The target is the large ribosomal subunit protein L7AE from Clostridium.

Target sequence: MKDRFISFLGITKKAGKVIEGYNKCEEALKKNSCYLIIVSQETSSNTKEKFERISNNKNIPMIVAYTSKDLSYALGKEGLNIIGIKDKSMANRLLQLWNGS

Starting nanobody, numbered sequentially along the chain: QVQLVESGGGLVQAGGSLRLSCAASGFTVSDYPMGWYRQAPGKQRELVAAIDEEGSTNYGDSVKGRFTISRGNAKNTVYLQMNSLSVEDTAVYYCARLQKVLLDGELINVVSYWGQGTQVTVSS

Predicted starting complex, target first:
């Protein structure tokens, strides 16, 4: 069965609306230019806690989902653990796919 | 570190009952909305039951009246009591920690953390 979330994440990347990596995602959250944070399942607990605190303070949804391999393959980049979405409409679509099937 | 560990799944005959448990660590279960989801083979994962921070509950239509979600705060555990089980209830059941998100003017529950799942198999 195709994963529609991962498929749309690829579309979001092609639209230039994906933020990739720890430092860029942290910066984007501080600048209020991020609407969704996705953190890989194997991300360290310290990093998950940090992004959870920032996301909560900014009222930005954060999900813990997928392996680093799955995210990296979907986005065509190695070693990805932290992903941000910088378009509100596309973030909302990803959340709908995540929540609703 | 946030962890959700489901237990209590297994094989049960139709008409029977099971109680699932979700032991949480790294947070207090009463501070977050919590939920149970299930995924039958070849189907998409669906909401079974949710409980918010104040104890208000919400159920999927197919389980209303048969399933009950509850919290044991002293044990930091979320439960799903499943009664009158049928073959259609066969699925992997997942515990989830939720967050409320305002989406297009509507407040919805979004899963932030998933458990690993526990298998429930209902035989005729």
């Amino acid at each position: 069965m195709k994963d529609r979330f991962i498929s749309f994440l690829g579309i979001t990347k092609k639209a230039g609306k994906v933020i990739e990596g720890y430092n860029k995602c942290e910066e984007a959250l501080k600048k209020n230019s991020c609407y969704l944070i996705i953190v890989s399942q194997e991300t360290s607990s310290n990093t998950k806690e940090k992004f959870e605190r920032i996301s909560n303070n900014k009222n930005i949804p954060m999900i813990v989902a997928y392996t680093s391999k799955d995210l990296s393959y979907a986005l065509g980049k190695e070693g990805l653990n932290i992903i941000g979405i910088k378009d509100k409409s596309m973030a909302n679509r990803l959340l709908q796919l995540w929540n609703g099937s | 570190q946030v962890q959700l560990v489901e237990s209590g799944g297994g094989l049960v005959q139709a008409g029977g009952s099971l109680r699932l448990s979700c032991a949480a660590s790294g947070f207090t279960v009463s501070d977050y909305p919590m939920g149970w989801y299930r995924q039958a083979p070849g189907k998409q994962r669906e909401l079974v039951a949710a409980i918010d921070e104040e104890g208000s509950t919400n159920y999927g239509d197919s389980v209303k009246g048969r399933f009950t979600i509850s919290r044991g705060n002293a044990k930091n555990t979320v439960y799903l009591q499943m009664n009158s089980l049928s073959v259609e209830d066969t699925a992997v059941y997942y515990c989830a920690r939720l967050q409320k998100v305002l989406l297009d003017g509507e407040l919805i529950n979004v899963v932030s953390y998933w458990g690993q799942g526990t298998q429930v198999t209902v035989s005729s």

All structures and binding effects here are computed rather than measured, and may be mistaken.

## Trial 1: Position 113

The first mutation is Y to N at position 113, in the binder's CDR3. The tyrosine hydrogen-bonds to target E52 and lies against target V64. Predicted affinity falls sharply, and the variant cannot be placed on the target with confidence. Asparagine is probably too short and polar to replace the ring.

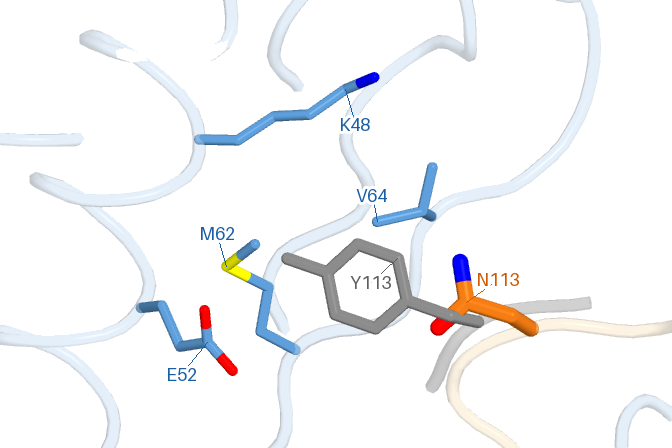
Y to N at position 113, with the old side chain gray, the new one orange, and target K48, E52, M62 and V64 blue. Only one of the repeated predictions is pictured each time, with dashes for its possible hydrogen bonds; some don't hold up in repeat predictions, and the text doesn't count them.

## Trial 2: Positions 99 and 110

Two CDR3 mutations come together: Q to M at position 99 and V to Y at position 110. Q99 rests on target P61 and hydrogen-bonds to the target's M62 backbone, while V110 touches target L95. When the pair enters the working design, modelled binding weakens. No reliable pose emerges, so the cause could be the lost amide, the bulky tyrosine or both.

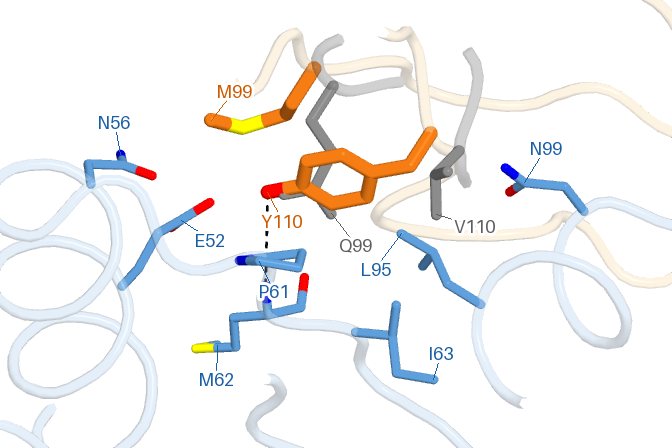
Q to M at position 99 and V to Y at position 110, with target P61, M62 and L95.

## Trial 3: Position 111

Next is V to W at position 111, where the CDR3 backbone hydrogen-bonds to target W98. Relative to the working design, this makes the predicted interaction much weaker. The binding geometry becomes uncertain, but the indole may simply be too large for the space.

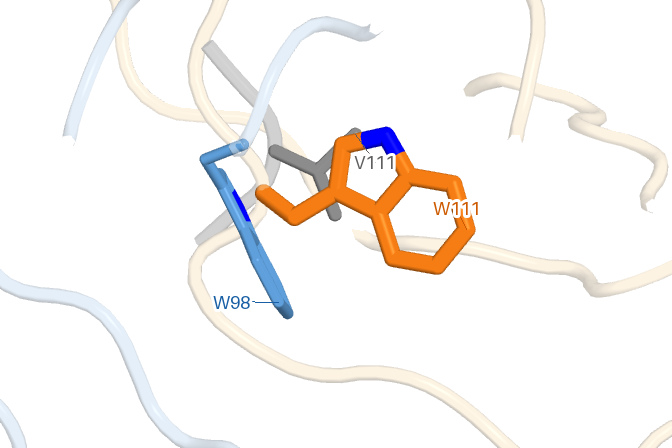
V to W at position 111, with target W98.

## Trial 4: Position 99

Q to F at position 99 replaces the glutamine that meets target P61 and the M62 backbone. The computed verdict is greatly reduced binding, with no dependable pose. Phenylalanine, like methionine, cannot reproduce the amide's hydrogen bond, which suggests that this site needs a polar side chain.

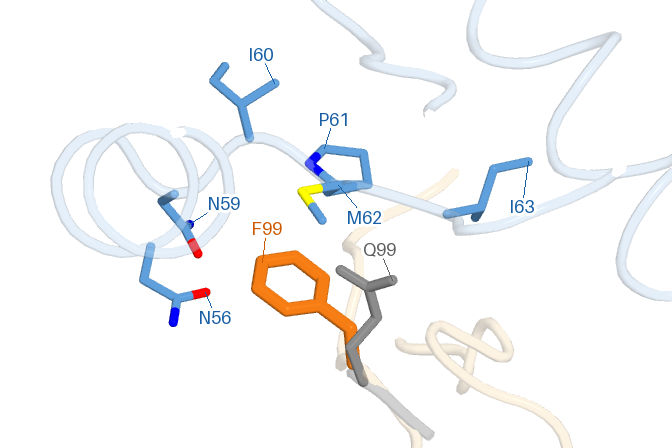
Q to F at position 99, with target N56, P61 and M62.

## Trial 5: Position 112

S to L at position 112 alters a CDR3 residue whose backbone pairs with that of V64, in a target strand. Predicted affinity holds about level, so serine stays. Leucine keeps the pairing and adds packing against target E52, M62 and I63. Other contacts come and go, and losses such as the hydrogen bond from binder Y113 to target E52 may offset the gains.

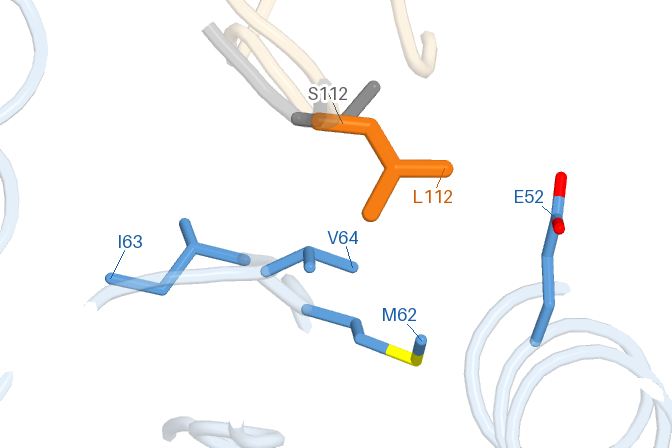
S to L at position 112, with target E52, M62, I63 and V64.

## Trial 6: Position 100

K to Q at position 100 changes a CDR3 residue with no persistent target contact. When it is introduced, predicted binding improves greatly, and the mutation is carried forward.

The glutamine makes no lasting contact either. However, binder Q99 gains hydrogen bonds to target N56 and the I60 backbone, and the binder's Q1 backbone gains one to target S45. Removing a positive charge may help the loop settle against this lysine-rich target, though that explanation is indirect.

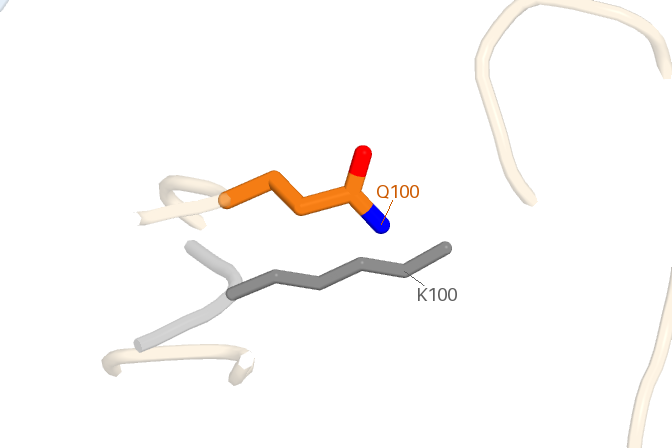
K to Q at position 100, with no target residue near enough to draw.

## Trial 7: Position 112

S to P at position 112 replaces a serine that now hydrogen-bonds to the backbones of both target M62 and V64. Relative to the working design, the modelled interaction is far weaker, and no convincing pose remains. Proline has no backbone NH and restricts the chain, so it probably disrupts the strand pairing.

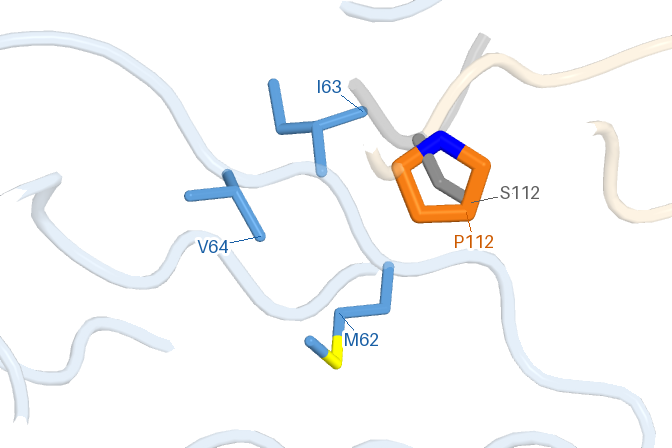
S to P at position 112, with target M62, I63 and V64.

## Trial 8: Positions 32 and 102

This trial combines Y to R at position 32, in CDR1, with L to R at position 102, in CDR3. Y32 only grazes target E52, and the L102 backbone hydrogen-bonds to target N59. The verdict is improved predicted binding, and both arginines join the working design.

R32 forms a salt bridge with target E52, while R102 keeps the backbone bond. The salt bridge is a plausible source of the gain, but neither mutation is tested alone.

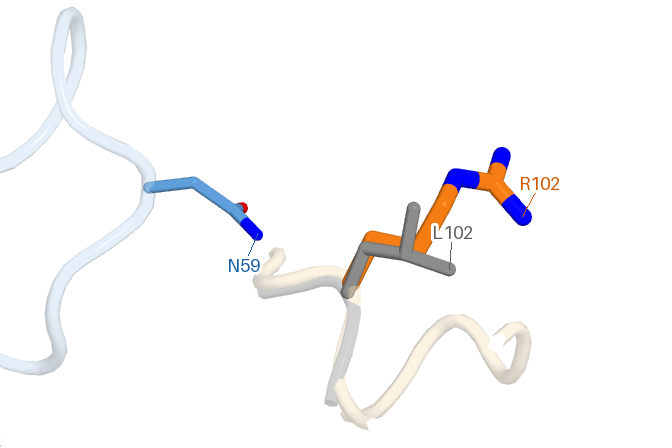
L to R at position 102, with target N59.

## Trial 9: Position 109

N to T at position 109 affects a CDR3 residue whose backbone hydrogen-bonds to target N99. Computed affinity drops. The threonine only brushes N99, perhaps because its branched side chain sits awkwardly in this part of the loop.

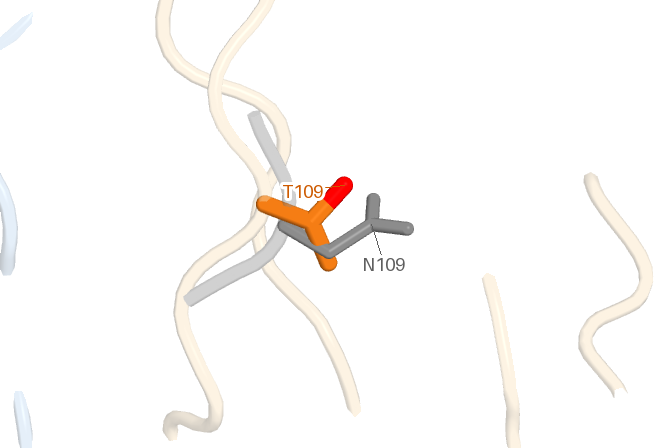
N to T at position 109, with no target residue near enough to draw.

## Trial 10: Position 112

S to R at position 112 again replaces the serine bonded to the backbones of target M62 and V64. With this mutation in the working design, predicted binding improves, and the arginine is kept.

R112 preserves both bonds, lies along target E52 and M62, and hydrogen-bonds to S55 and N56 on the target helix. Its neighbours adjust: binder Q99 switches from target N56 to S55, binder Y113 bonds to target E52, and binder R32 loses its salt bridge. With so much exchanged, no single contact clearly accounts for the gain.

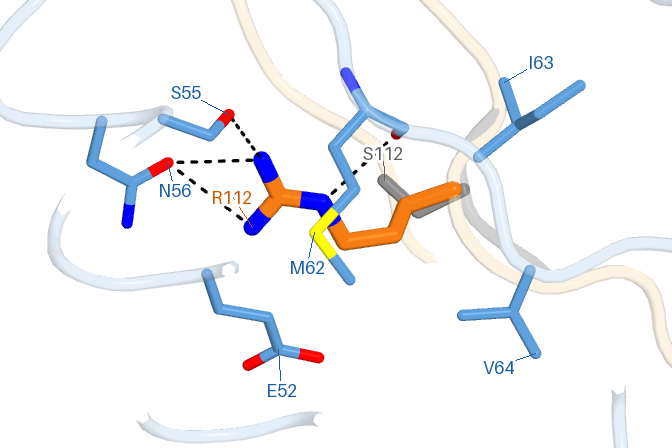
S to R at position 112, with target E52, S55, N56, M62 and V64.

## Trial 11: Position 112

R to Q at position 112 shortens the side chain that reaches target E52, S55 and N56. Relative to the working design, the predicted interaction is neither stronger nor weaker, and arginine stays. Glutamine keeps only the bonds to the target backbone. Binder R32 regains target E52 and binder Q99 returns to target N56, which may compensate.

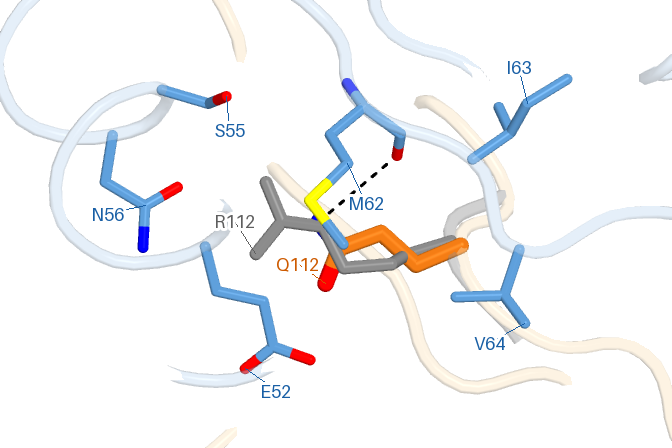
R to Q at position 112, with target E52, S55, N56, M62 and V64.

## Trial 12: Position 113

Y to D at position 113 replaces the tyrosine that spans target E52 and V64. The computed verdict is severely reduced binding. Aspartate finds no stable partner, and binder Q1 and Q99 lose hydrogen bonds too. As with asparagine, losing the ring is the likely problem, perhaps compounded by repulsion from E52.

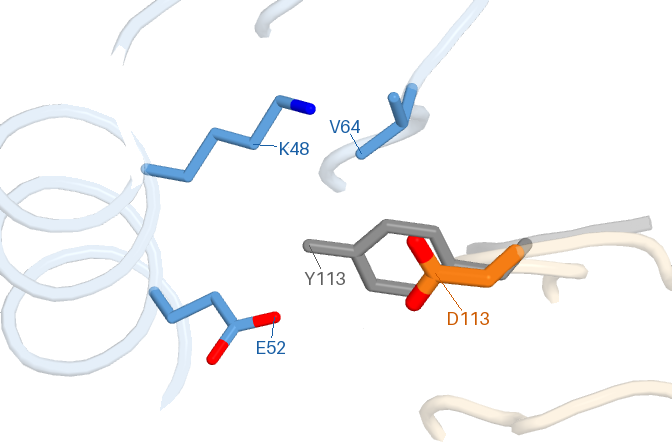
Y to D at position 113, with target K48, E52 and V64.

## Trial 13: Positions 102 and 103

R to S at position 102 comes with L to Y at position 103. The R102 backbone bonds to target N59, and L103 lightly contacts target P61, N92 and L95. Predicted affinity declines. S102 retains its bond, while Y103 packs against target K88 and N92 and hydrogen-bonds to the latter. These added contacts do not explain the loss, and neither mutation can be singled out.

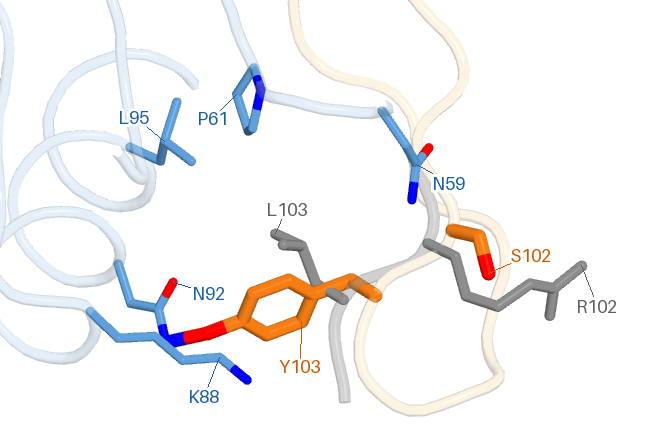
R to S at position 102 and L to Y at position 103, with target N59, K88 and N92.

## Trial 14: Position 112

R to G at position 112 removes the side chain that contacts target E52, S55, N56 and M62. When it is introduced, modelled binding weakens greatly. At this position only the backbone pairing with target V64 survives. Since glutamine manages without the helix contacts, glycine's flexibility may be to blame, loosening the paired segment.

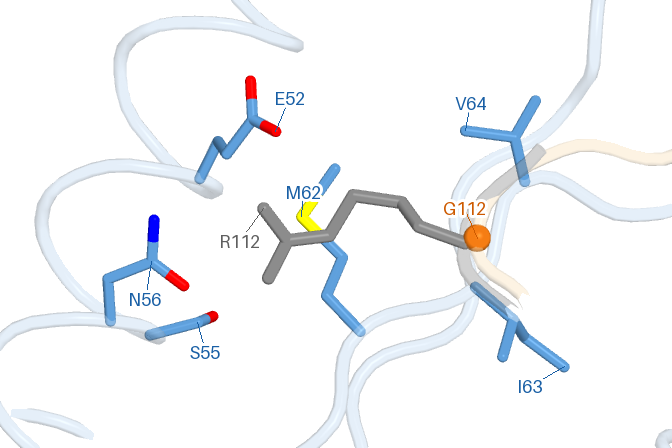
R to G at position 112, with target E52, S55, N56, M62 and V64.

## Trial 15: Position 109

N to S at position 109 revisits the residue whose backbone bonds to target N99. Compared with the working design, the predicted interaction is about as strong, and asparagine stays. Serine, like threonine, only skims N99. Threonine's penalty therefore seems more likely to come from its shape than from the missing bond.

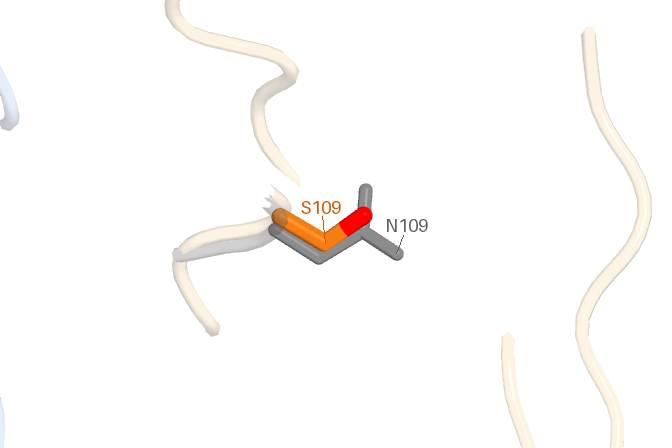
N to S at position 109, with no target residue near enough to draw.

## Trial 16: Position 101

V to Q at position 101 changes a CDR3 valine nestled against N59 and P61 in a target loop. The verdict is much poorer predicted binding. Glutamine still touches P61 and bonds to the target's I60 backbone, but binder Q99 loses its contacts with target S55, I60 and P61. The longer, polar side chain appears to compete with its neighbour.

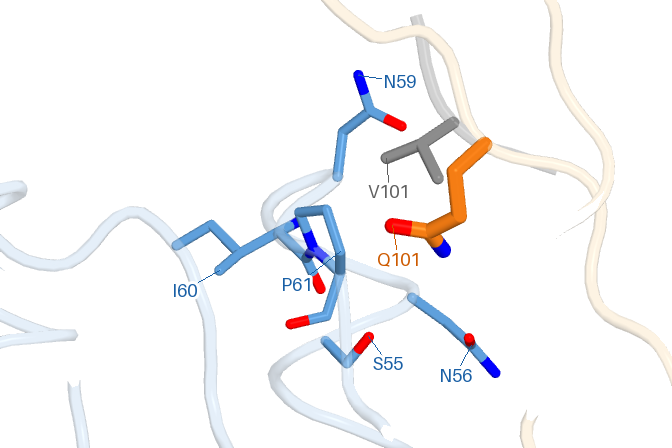
V to Q at position 101, with target S55, N59, I60 and P61.

## Trial 17: Position 112

R to V at position 112 puts a short, branched residue in place of the arginine spanning the target's helix and strand. Computed affinity is about the same, and arginine remains. Valine keeps just the pairing with target V64, while binder R32 recovers target E52 and binder Q99 recovers target N56. Valine's preference for strands may help, and the arginine's long reach looks dispensable.

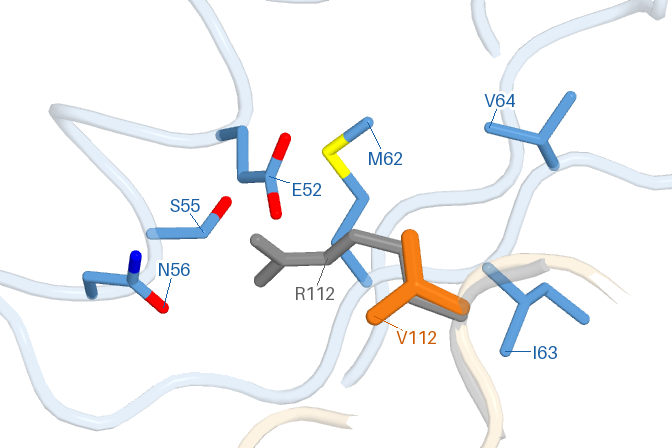
R to V at position 112, with target E52, S55, N56, M62 and V64.

## Trial 18: Position 102

R to E at position 102 reverses the charge of a residue bonded through its backbone to target N59. When it enters the working design, predicted binding is essentially unchanged, and the mutation is not kept. The bond persists, suggesting that side-chain charge matters little here.

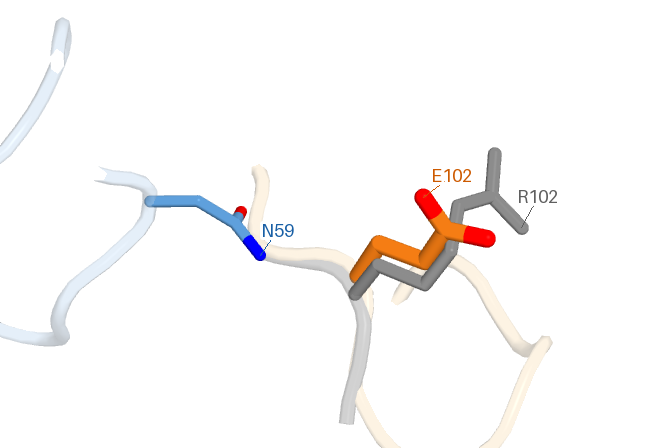
R to E at position 102, with target N59.

## Trial 19: Positions 97 and 111

R to Y at position 97 is paired with V to L at position 111, both in CDR3. R97 forms a salt bridge with target E52, and the V111 backbone bonds to target W98 and N99. Relative to the working design, the pair makes the modelled interaction far weaker.

L111 keeps its backbone bonds. Y97 touches and hydrogen-bonds to E52 without the charge pairing, and binder Y113 loses its own bond to that glutamate. The lost salt bridge is a reasonable suspect, but extra bulk at 111 could also contribute, as the tryptophan variant suggests.

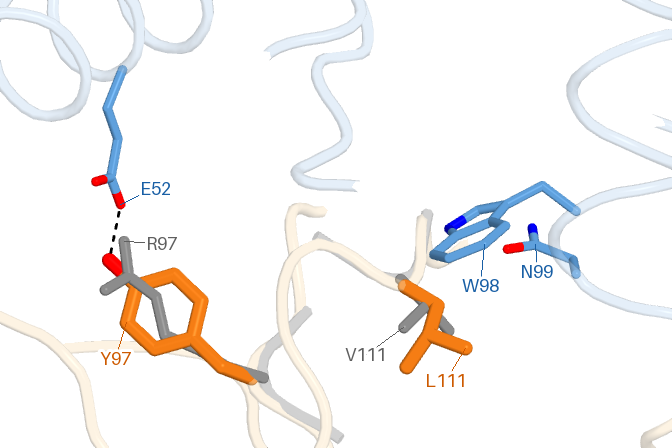
R to Y at position 97 and V to L at position 111, with target E52, W98 and N99.

## The resulting design

The best design is the one from trial 10, predicted to bind far better than the start. It carries Y to R at position 32, K to Q at position 100, L to R at position 102 and S to R at position 112.

Final sequence: QVQLVESGGGLVQAGGSLRLSCAASGFTVSDRPMGWYRQAPGKQRELVAAIDEEGSTNYGDSVKGRFTISRGNAKNTVYLQMNSLSVEDTAVYYCARLQQVRLDGELINVVRYWGQGTQVTVSS

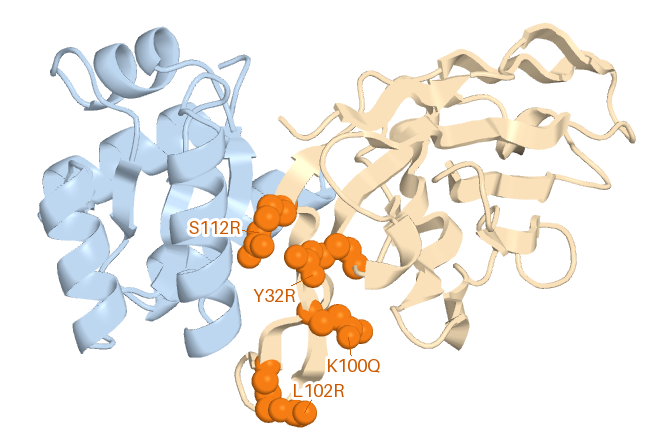
The final complex, with the target pale blue, the binder pale orange and the side chains that differ from the start as orange spheres.

The predictions favor a CDR3 that pairs with the target strand at M62 to V64 and engages the surfaces on either side. At binder position 112, arginine, glutamine and valine serve comparably, while leucine only matches serine in an earlier background. Around target E52, the favored arrangement has a positive residue at binder position 97 and a tyrosine at 113 that also covers target V64. Near target P61, it has a hydrogen-bonding glutamine at binder position 99 and a compact hydrophobic residue at 101. Valines at 110 and 111, with framework W114, meet the target helix bearing L95, W98 and N99.

At the binder's margins, the predictions prefer glutamine to lysine at 100, accept either charge at 102, and favor asparagine or serine over threonine at 109. Arginine at 32 may help, though it is tested only in a pair. They argue against proline or glycine at 112, short polar residues at 113, glutamine at 101 and large aromatics at 99 or 111. Preserving the backbone pairing and the fit around it appears to matter more than adding contacts.